Researcher: The target is a nucleotidyltransferase family protein from Brachybacterium.

Target sequence: MDAEVVTHQPTVTLQDVRAAAPRIRSVVKKHRGTGRVLVFGSVARGTTSRASDVDLLVEFESAASYFDLIAAQLELSDELGVPVDVMSLGARGRAADHARAQAVALT

Starting nanobody, numbered sequentially: EVQLVESGGGLVQAGGSLRLFCAASGFTISDFDIAWLRQAPGKRREWVALIEDDGTTQYADSVKDRFTISRDNAKNTVSLQMNSLKPEDTAIYFCARLSDWYISLWGQGTQVTVSS

Predicted structure:
């Protein structure tokens, strides 16, 4: 109670992200995403604190470039009013493998 | 600690030049793709230039042939040479580290102001 009165920045939950799913998919599709989105990181685990990033795995069309990923990330951050990090669902490497292993569906 | 720090911003007249630097601490910058982005007042942040770990470069159409991204591995930096500057280039410039289709680190930004 007292700490929340001092700050005005609520913690973002998985439920909050899922409530925004139509907006998330709309932005993603604008930037050559297929519409398939997963949530990972602290929001997916339910361990968020104040100002935690929203971490999303986004499936991009084969024609997409790094520009599409960057544009989607920037627009999603603006739309949601919180930092959003986007990783391609098709990315390779240990970080991507760990993200997919912990990810949950957006809806 | 792992961070990126931008420098080299400032005030310059239209037609002039500036060189921005992106310095990496806590990691080897040449192991990563590095991008420059910018955000003008009241506008969305936009992509400017990319240098891949293999040295391949790409540029936004609006800056192509005027801006050059390059790396200096001895100094653990990536730089952005900006020539023929226009008032439209006025923005905060950020560097970002990419890890295989994922932005893994952002710099704080450096202000570039181009006066007419």
């Amino acid at each position: 109670m007292d700490a929340e009165v001092v700050t005005h920045q609520p913690t973002v939950t998985l439920q909050d992200v899922r409530a925004a799913a139509p907006r998330i998919r709309s932005v993603v599709k604008k930037h050559r995403g297929t519409g398939r989105v997963l949530v990972f990181g602290s929001v997916a685990r339910g361990t968020t604190s104040r100002a935690s990033d929203v971490d999303l795995l986004v499936e991009f069309e084969s024609a997409a470039s790094y520009f599409d990923l960057i544009a989607a990330q920037l627009e999603l951050s603006d739309e949601l009013g919180v930092p959003v990090d986007v990783m391609s669902l098709g990315a390779r490497g240990r970080a991507a493998d760990h993200a997919r292993a912990q990810a949950v569906a957006l809806t | 600690e792992v961070q990126l720090v931008e420098s080299g911003g400032g005030l310059v007249q239209a037609g002039g030049s500036l060189r921005l630097f992106c310095a990496a601490s806590g990691f080897t910058i040449s192991d990563f793709d590095i991008a420059w982005l910018r955000q003008a007042p009241g506008k969305r942040r936009e992509w400017v230039a990319l240098i891949e770990d293999d040295g391949t470069t790409q540029y936004a159409d609006s800056v192509k042939d005027r801006f050059t991204i390059s790396r200096d591995n001895a100094k653990n930096t990536v730089s952005l040479q900006m020539n023929s500057l226009k008032p439209e280039d006025t923005a905060i410039y950020f560097c970002a580290r990419l890890s295989d289709w994922y932005i893994s680190l952002w710099g704080q930004g450096t202000q570039v102001t181009v006066s007419s």

Modeller: All structures and outcomes here are computed predictions, unverified by measurement.

Researcher: Do Y102H and I103V, in the binder's CDR3, improve complementarity with the target?

Modeller: No, predicted binding is about the same. Neither the starting design nor this mutant has a reliable placement on the target, so there are no contacts to compare. The starting design remains the current lead.

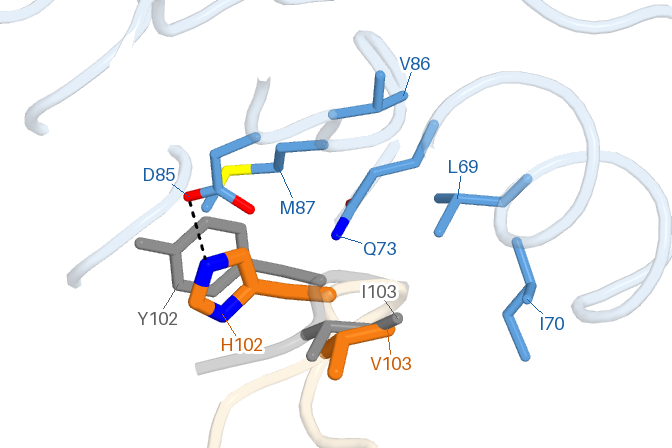
Y102H and I103V with target Ile70, Val86 and Met87, showing old side chains in gray, new ones in orange and target residues in blue. Each close-up shows one of several predicted models, with close polar atoms joined by dashes; the text counts only contacts that most of the models share.

Researcher: How would L50E in CDR2, with Y102D, change engagement?

Modeller: It weakens predicted engagement. Both mutations replace largely nonpolar side chains with acids, but with the placement still uncertain, contacts cannot explain the loss.

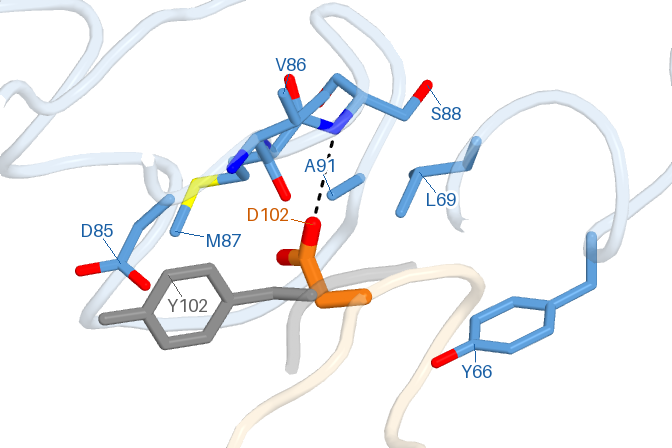
Y102D with target Leu69, Val86 and Met87.

Researcher: What are E52Y and Q58E in CDR2, with L98I in CDR3, likely to do to binding?

Modeller: Likely enhance it. A credible pose emerges, with binder Tyr52 and Ile98 both resting against target Tyr66, on a helix. Binder Glu58 finds no lasting partner. Nonpolar surface around the target's ring plausibly helps, though no single mutation can take the credit. This becomes the current lead.

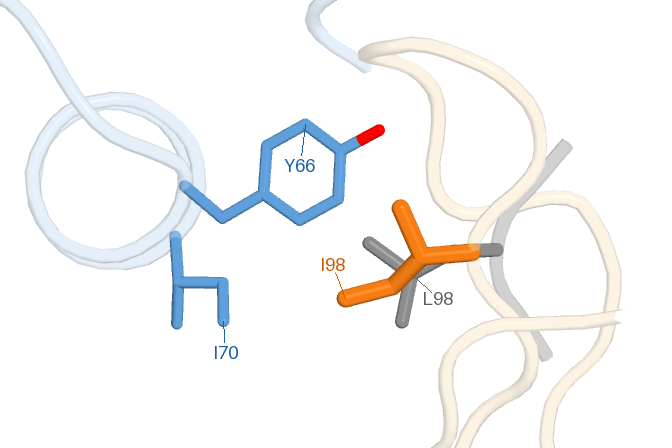
L98I with target Tyr66 and Ile70.

Researcher: Do L50G, Y52H and the CDR3 mutation W101F improve the fit?

Modeller: No, modelled binding is roughly unchanged, though the pose differs. In the lead, binder Trp101 nestles among target Phe60, Ala64, Ser65, Tyr66, Leu69 and Ser88, with backbone hydrogen bonds to Tyr66 and Ser88. Its replacement meets target Tyr66 and Ile70, and its backbone bonds to Gln73. Binder His52 lies against target Tyr66 and Phe67, while Gly50 only grazes Phe67. The new contacts may offset the lost ones, and the lead stays.

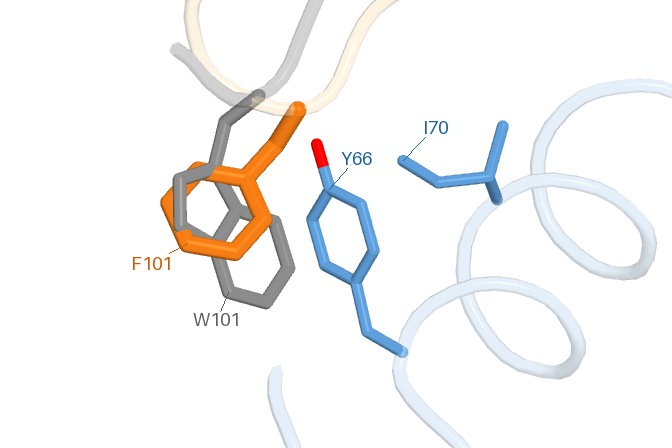
W101F with target Tyr66 and Ile70, the old binder laid onto the new pose.

Researcher: How would I98L, Y102K and I103V affect engagement?

Modeller: They are predicted to weaken it, and the pose becomes uncertain. In the lead, binder Ile98 meets target Tyr66, Tyr102 lies on target Met87 in a strand, and Ile103 only skims the surface. A charged lysine may suit methionine poorly, but the mutations are not separated.

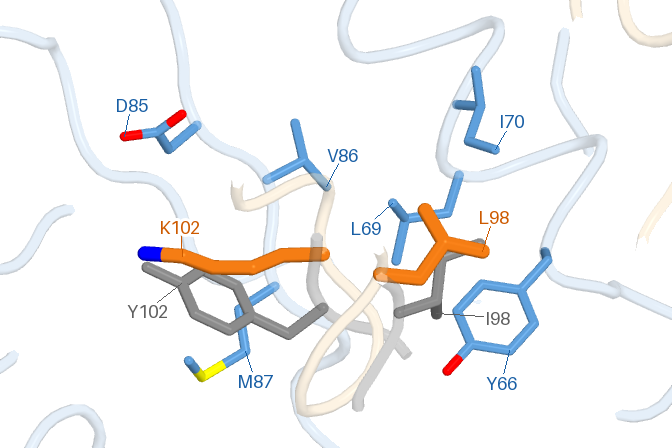
Y102K and I98L with target Tyr66, Ile70 and Met87.

Researcher: What is Y102S alone likely to do?

Modeller: Likely diminish binding greatly, leaving no dependable pose. Serine is small and polar, so I infer that it cannot replace the broad contact between the binder's ring and target Met87.

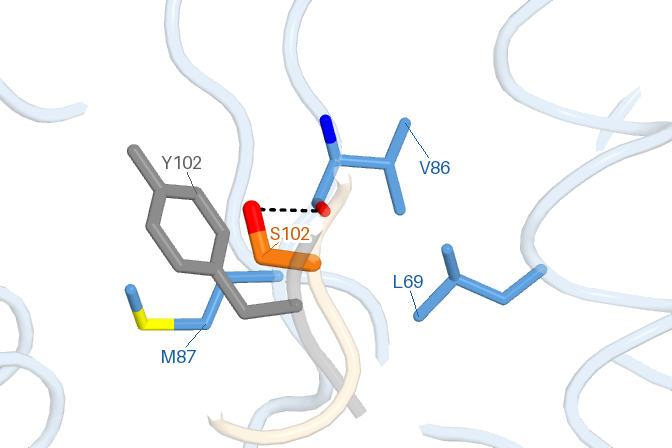
Y102S with target Leu69, Val86 and Met87.

Researcher: Does Y52N improve complementarity?

Modeller: No, computed binding hardly changes. Binder Asn52 gives up the ring's contact with target Tyr66, and binder Asp33 loses its hydrogen bond to that residue too. The contacts don't explain why this costs so little. The lead keeps Tyr52.

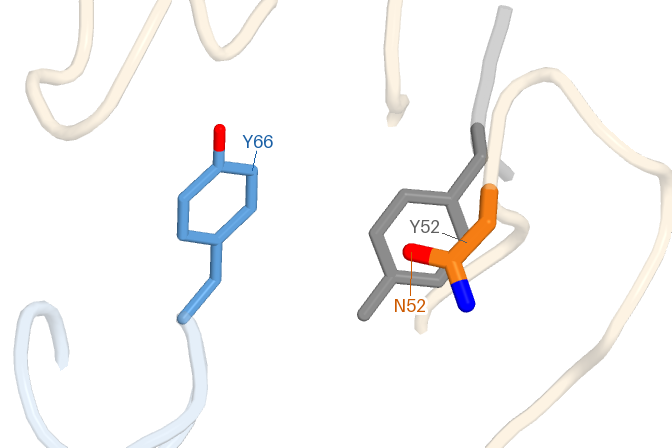
Y52N with target Tyr66.

Researcher: How would D33A in CDR1, with D53S in CDR2, change engagement?

Modeller: It strengthens predicted engagement greatly. Binder Ala33 still touches target Tyr66, without the aspartate's hydrogen bond, and binder Tyr52 gains a hydrogen bond to the backbone of Tyr66. Binder position 53 has no steady contact before or after. Removing a charge beside the target's ring may let it settle better, although either mutation could contribute. This is now the current lead.

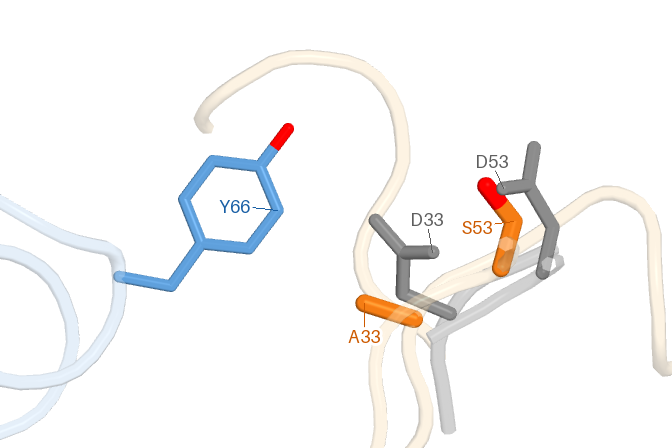
D33A and D53S with target Tyr66.

Researcher: What are L50F, Y52F and the CDR3 mutation D100S likely to do?

Modeller: Likely diminish binding sharply. Binder Phe50 extends its contact from target Tyr66 to Phe67 and Ile70, but Phe52 cannot hydrogen-bond to the Tyr66 backbone. Binder Ser100 keeps the aspartate's bond to the backbone of target Arg92 while losing the salt bridge.

Elsewhere, the binder's framework residues Leu37 and Trp47 leave target Leu74 and Ile70, and Trp101 loses its bond to Tyr66. New contacts, including a salt bridge from binder Arg44 to target Glu75, apparently fail to compensate.

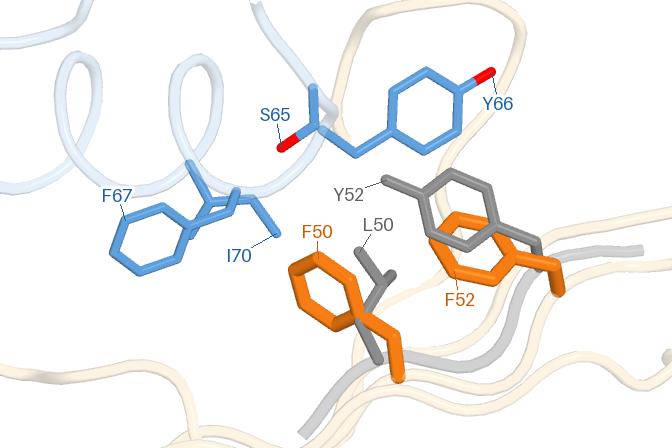
L50F and Y52F with target Tyr66, Phe67 and Ile70.

Researcher: Do I98L, Y102H and I103V improve the fit of this lead?

Modeller: No, predicted binding is far worse. Binder Leu98 still meets target Tyr66 and Ile70, and His102 still meets Met87. However, binder Tyr52 and Asp100 lose their bonds to the target backbone, and Trp101 leaves target Phe60. Despite a new bond from the Asp100 backbone to target Tyr66, these modest changes in shape seem to unsettle neighbouring contacts.

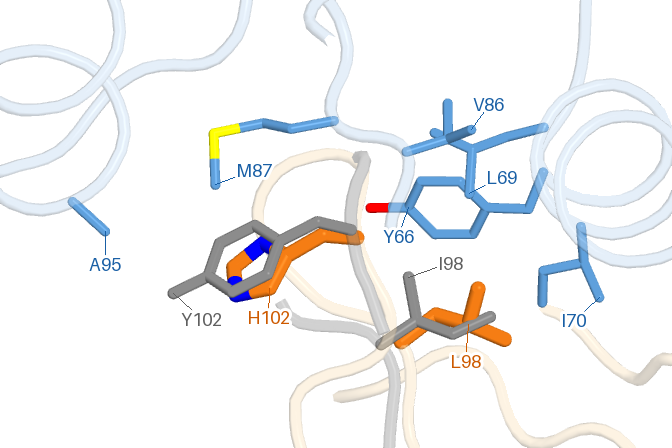
Y102H and I98L with target Tyr66, Ile70 and Met87.

Researcher: How would Y52F by itself change engagement?

Modeller: It weakens it in the prediction. The binder's ring stays against target Tyr66, but the hydroxyl and its bond to the target backbone are gone. That bond appeared only with Ala33 and Ser53, which may explain why replacing the binder's tyrosine was tolerated earlier.

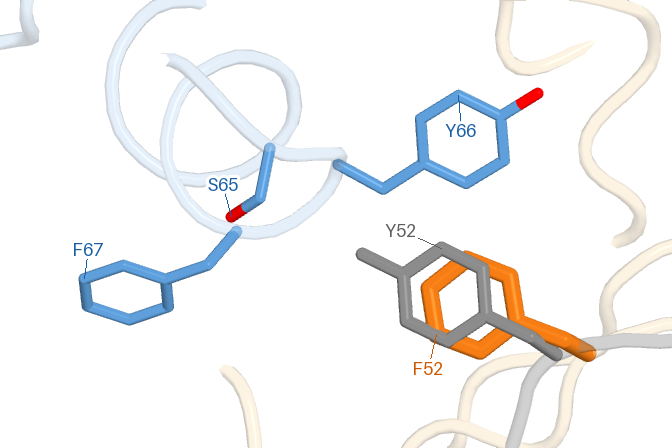
Y52F with target Ser65, Tyr66 and Phe67.

Researcher: What are I98F and D100Y likely to do?

Modeller: Likely diminish binding. Binder Phe98 adds target Leu69 to its partners, and Tyr100 lies against target Ala91 and Arg92, but the aspartate's salt bridge and hydrogen bond to Arg92 disappear. Extra nonpolar contact may be a poor trade for that pairing, though Phe98 could also be responsible.

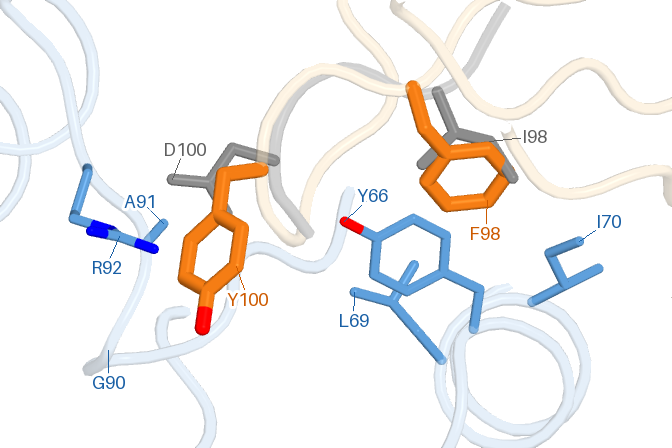
D100Y and I98F with target Tyr66, Leu69, Ala91 and Arg92.

Researcher: Do Y52V, D100G and I103P improve complementarity?

Modeller: No, modelled binding worsens greatly, and the placement becomes unreliable. The binder loses the side chains that bond to target Tyr66 and Arg92. Flexible glycine and rigid proline may also reshape CDR3.

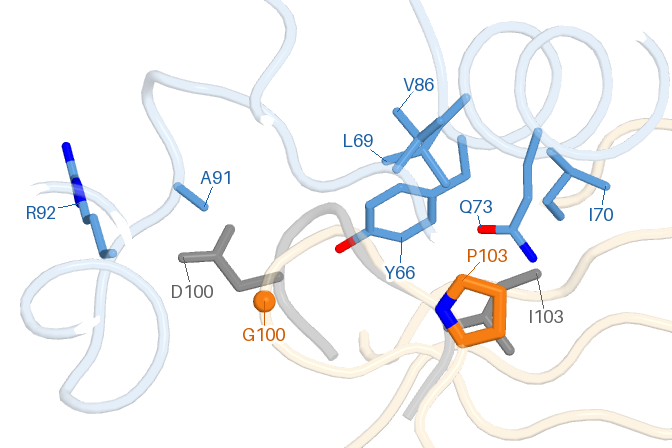
D100G and I103P with target Ile70, Gln73 and Arg92.

Researcher: How would L50Y, Y52Q and I98S affect engagement?

Modeller: They are expected to weaken it severely, with no trustworthy pose left. All three binder positions touch target Tyr66 in the lead. Adding bulk at one and putting polar groups at the others probably disrupts the nonpolar enclosure of that ring.

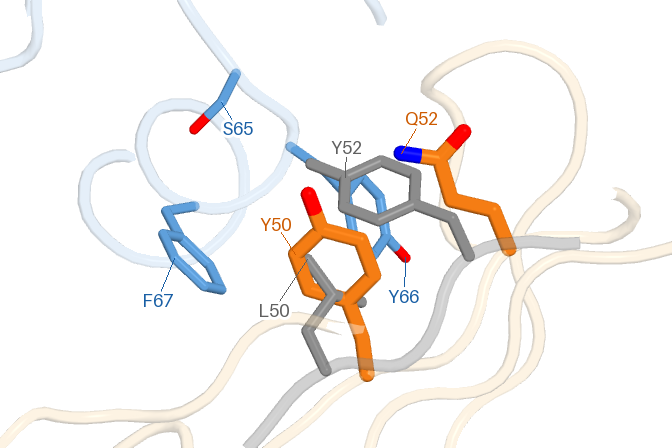
L50Y and Y52Q with target Ser65, Tyr66 and Phe67.

Researcher: What are L50V, Y52L and Y102F likely to do?

Modeller: Likely diminish binding. Binder Val50 touches target Phe67 instead of Tyr66, and Phe102 preserves the contact with target Met87. Binder Leu52 still meets Tyr66 but cannot bond to its backbone. That fits the loss with Y52F, though the other mutations may matter too.

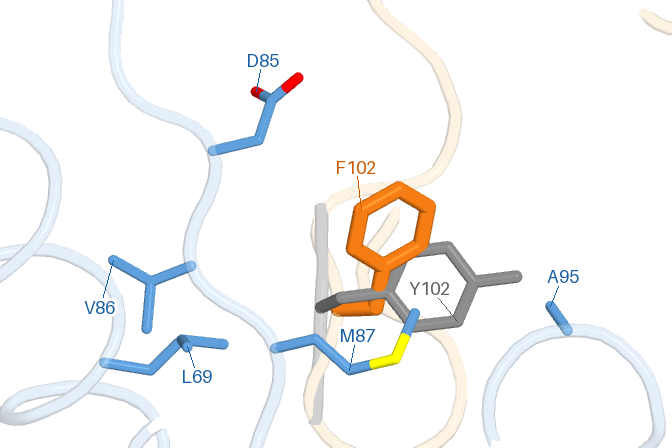
Y102F with target Val86, Met87 and Ala95.

Researcher: Does A33W improve the fit?

Modeller: No, predicted binding is much worse, and the binder has no clear placement. Its Ala33 sits directly against target Tyr66, where there is probably no room for a tryptophan.

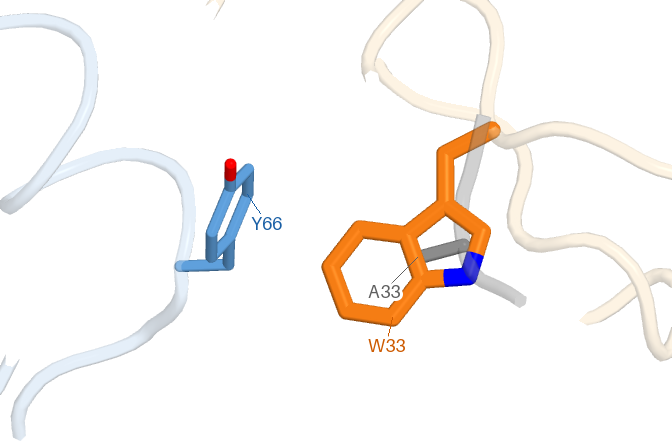
A33W with target Tyr66.

Researcher: How would L50N change engagement?

Modeller: It strengthens predicted engagement. Binder Leu50 presses on target Tyr66, whereas Asn50 only brushes Tyr66, Phe67 and Ile70. Meanwhile, binder Glu58 gains a hydrogen bond to target Ser65. The gain may therefore be indirect, with asparagine letting its neighbours sit more favorably. This becomes the current lead.

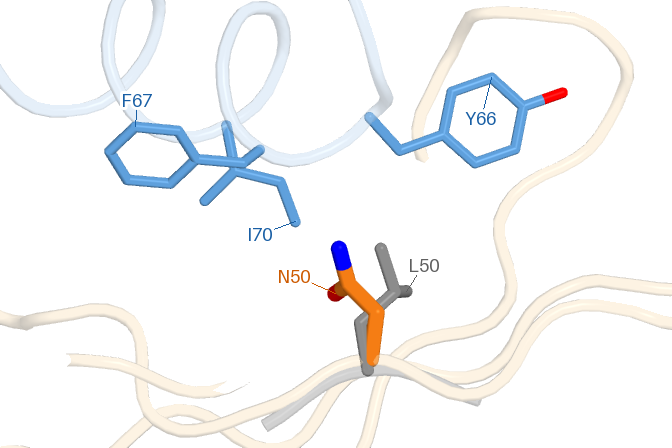
L50N with target Tyr66, Phe67 and Ile70.

Researcher: What are N50Y and Y102I likely to do?

Modeller: Likely diminish binding greatly. Binder Tyr50 lies against target Phe67 and bonds to its backbone, while Ile102 keeps target Met87 but trades Ala95 for Ala91. Binder Glu58 loses its bond to target Ser65, and Trp101 its bond to Tyr66. Bulk at position 50 may displace these neighbours, though losing the ring at 102 could matter as much.

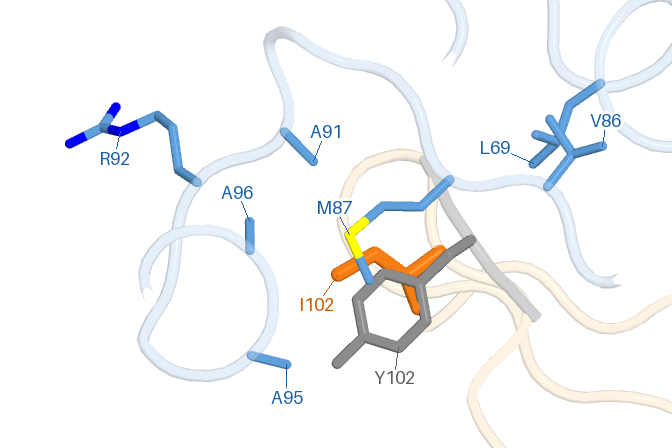
Y102I with target Met87, Ala91 and Ala95.

Researcher: Which design is best overall, and what does this target want?

Modeller: The L50N lead, predicted to bind far better than the start, with a confidently modelled interface. It carries D33A, L50N, E52Y, D53S, Q58E and L98I.

Final sequence: EVQLVESGGGLVQAGGSLRLFCAASGFTISDFAIAWLRQAPGKRREWVANIYSDGTTEYADSVKDRFTISRDNAKNTVSLQMNSLKPEDTAIYFCARISDWYISLWGQGTQVTVSS

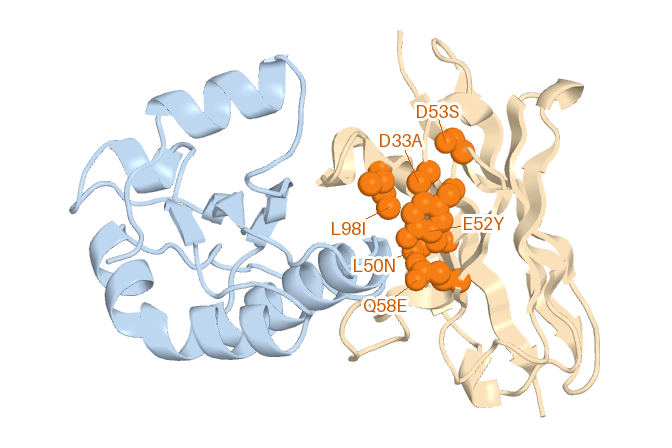
The final complex, with the target pale blue, the binder pale orange and side chains that differ from the start as orange spheres.

The predictions favor surrounding target Tyr66 with a small side chain at binder position 33, isoleucine at 98, and a tyrosine at 52 whose hydroxyl reaches the target backbone. Asparagine is favored over leucine at binder position 50, with Glu58 bonding to target Ser65.

In CDR3, the favored design has an acid at 100 for target Arg92, Trp101 tucked between target Phe60, Tyr66, Leu69 and Ser88, and a tyrosine at 102 over target Met87 and Ala95. Its framework also contributes, though those positions are never varied: Trp47 covers target Phe67 and Ile70, Leu37 and Arg45 meet target Leu74, and Arg44 pairs with target Asp78.

The predictions argue against bulk at binder position 33, removing the hydroxyl at 52 and a small polar residue at 102. Less certainly, since these come only in combinations, they disfavor rings at 50 and losing the charge at 100. Extra contact at one position tends not to pay when hydrogen bonds are lost elsewhere.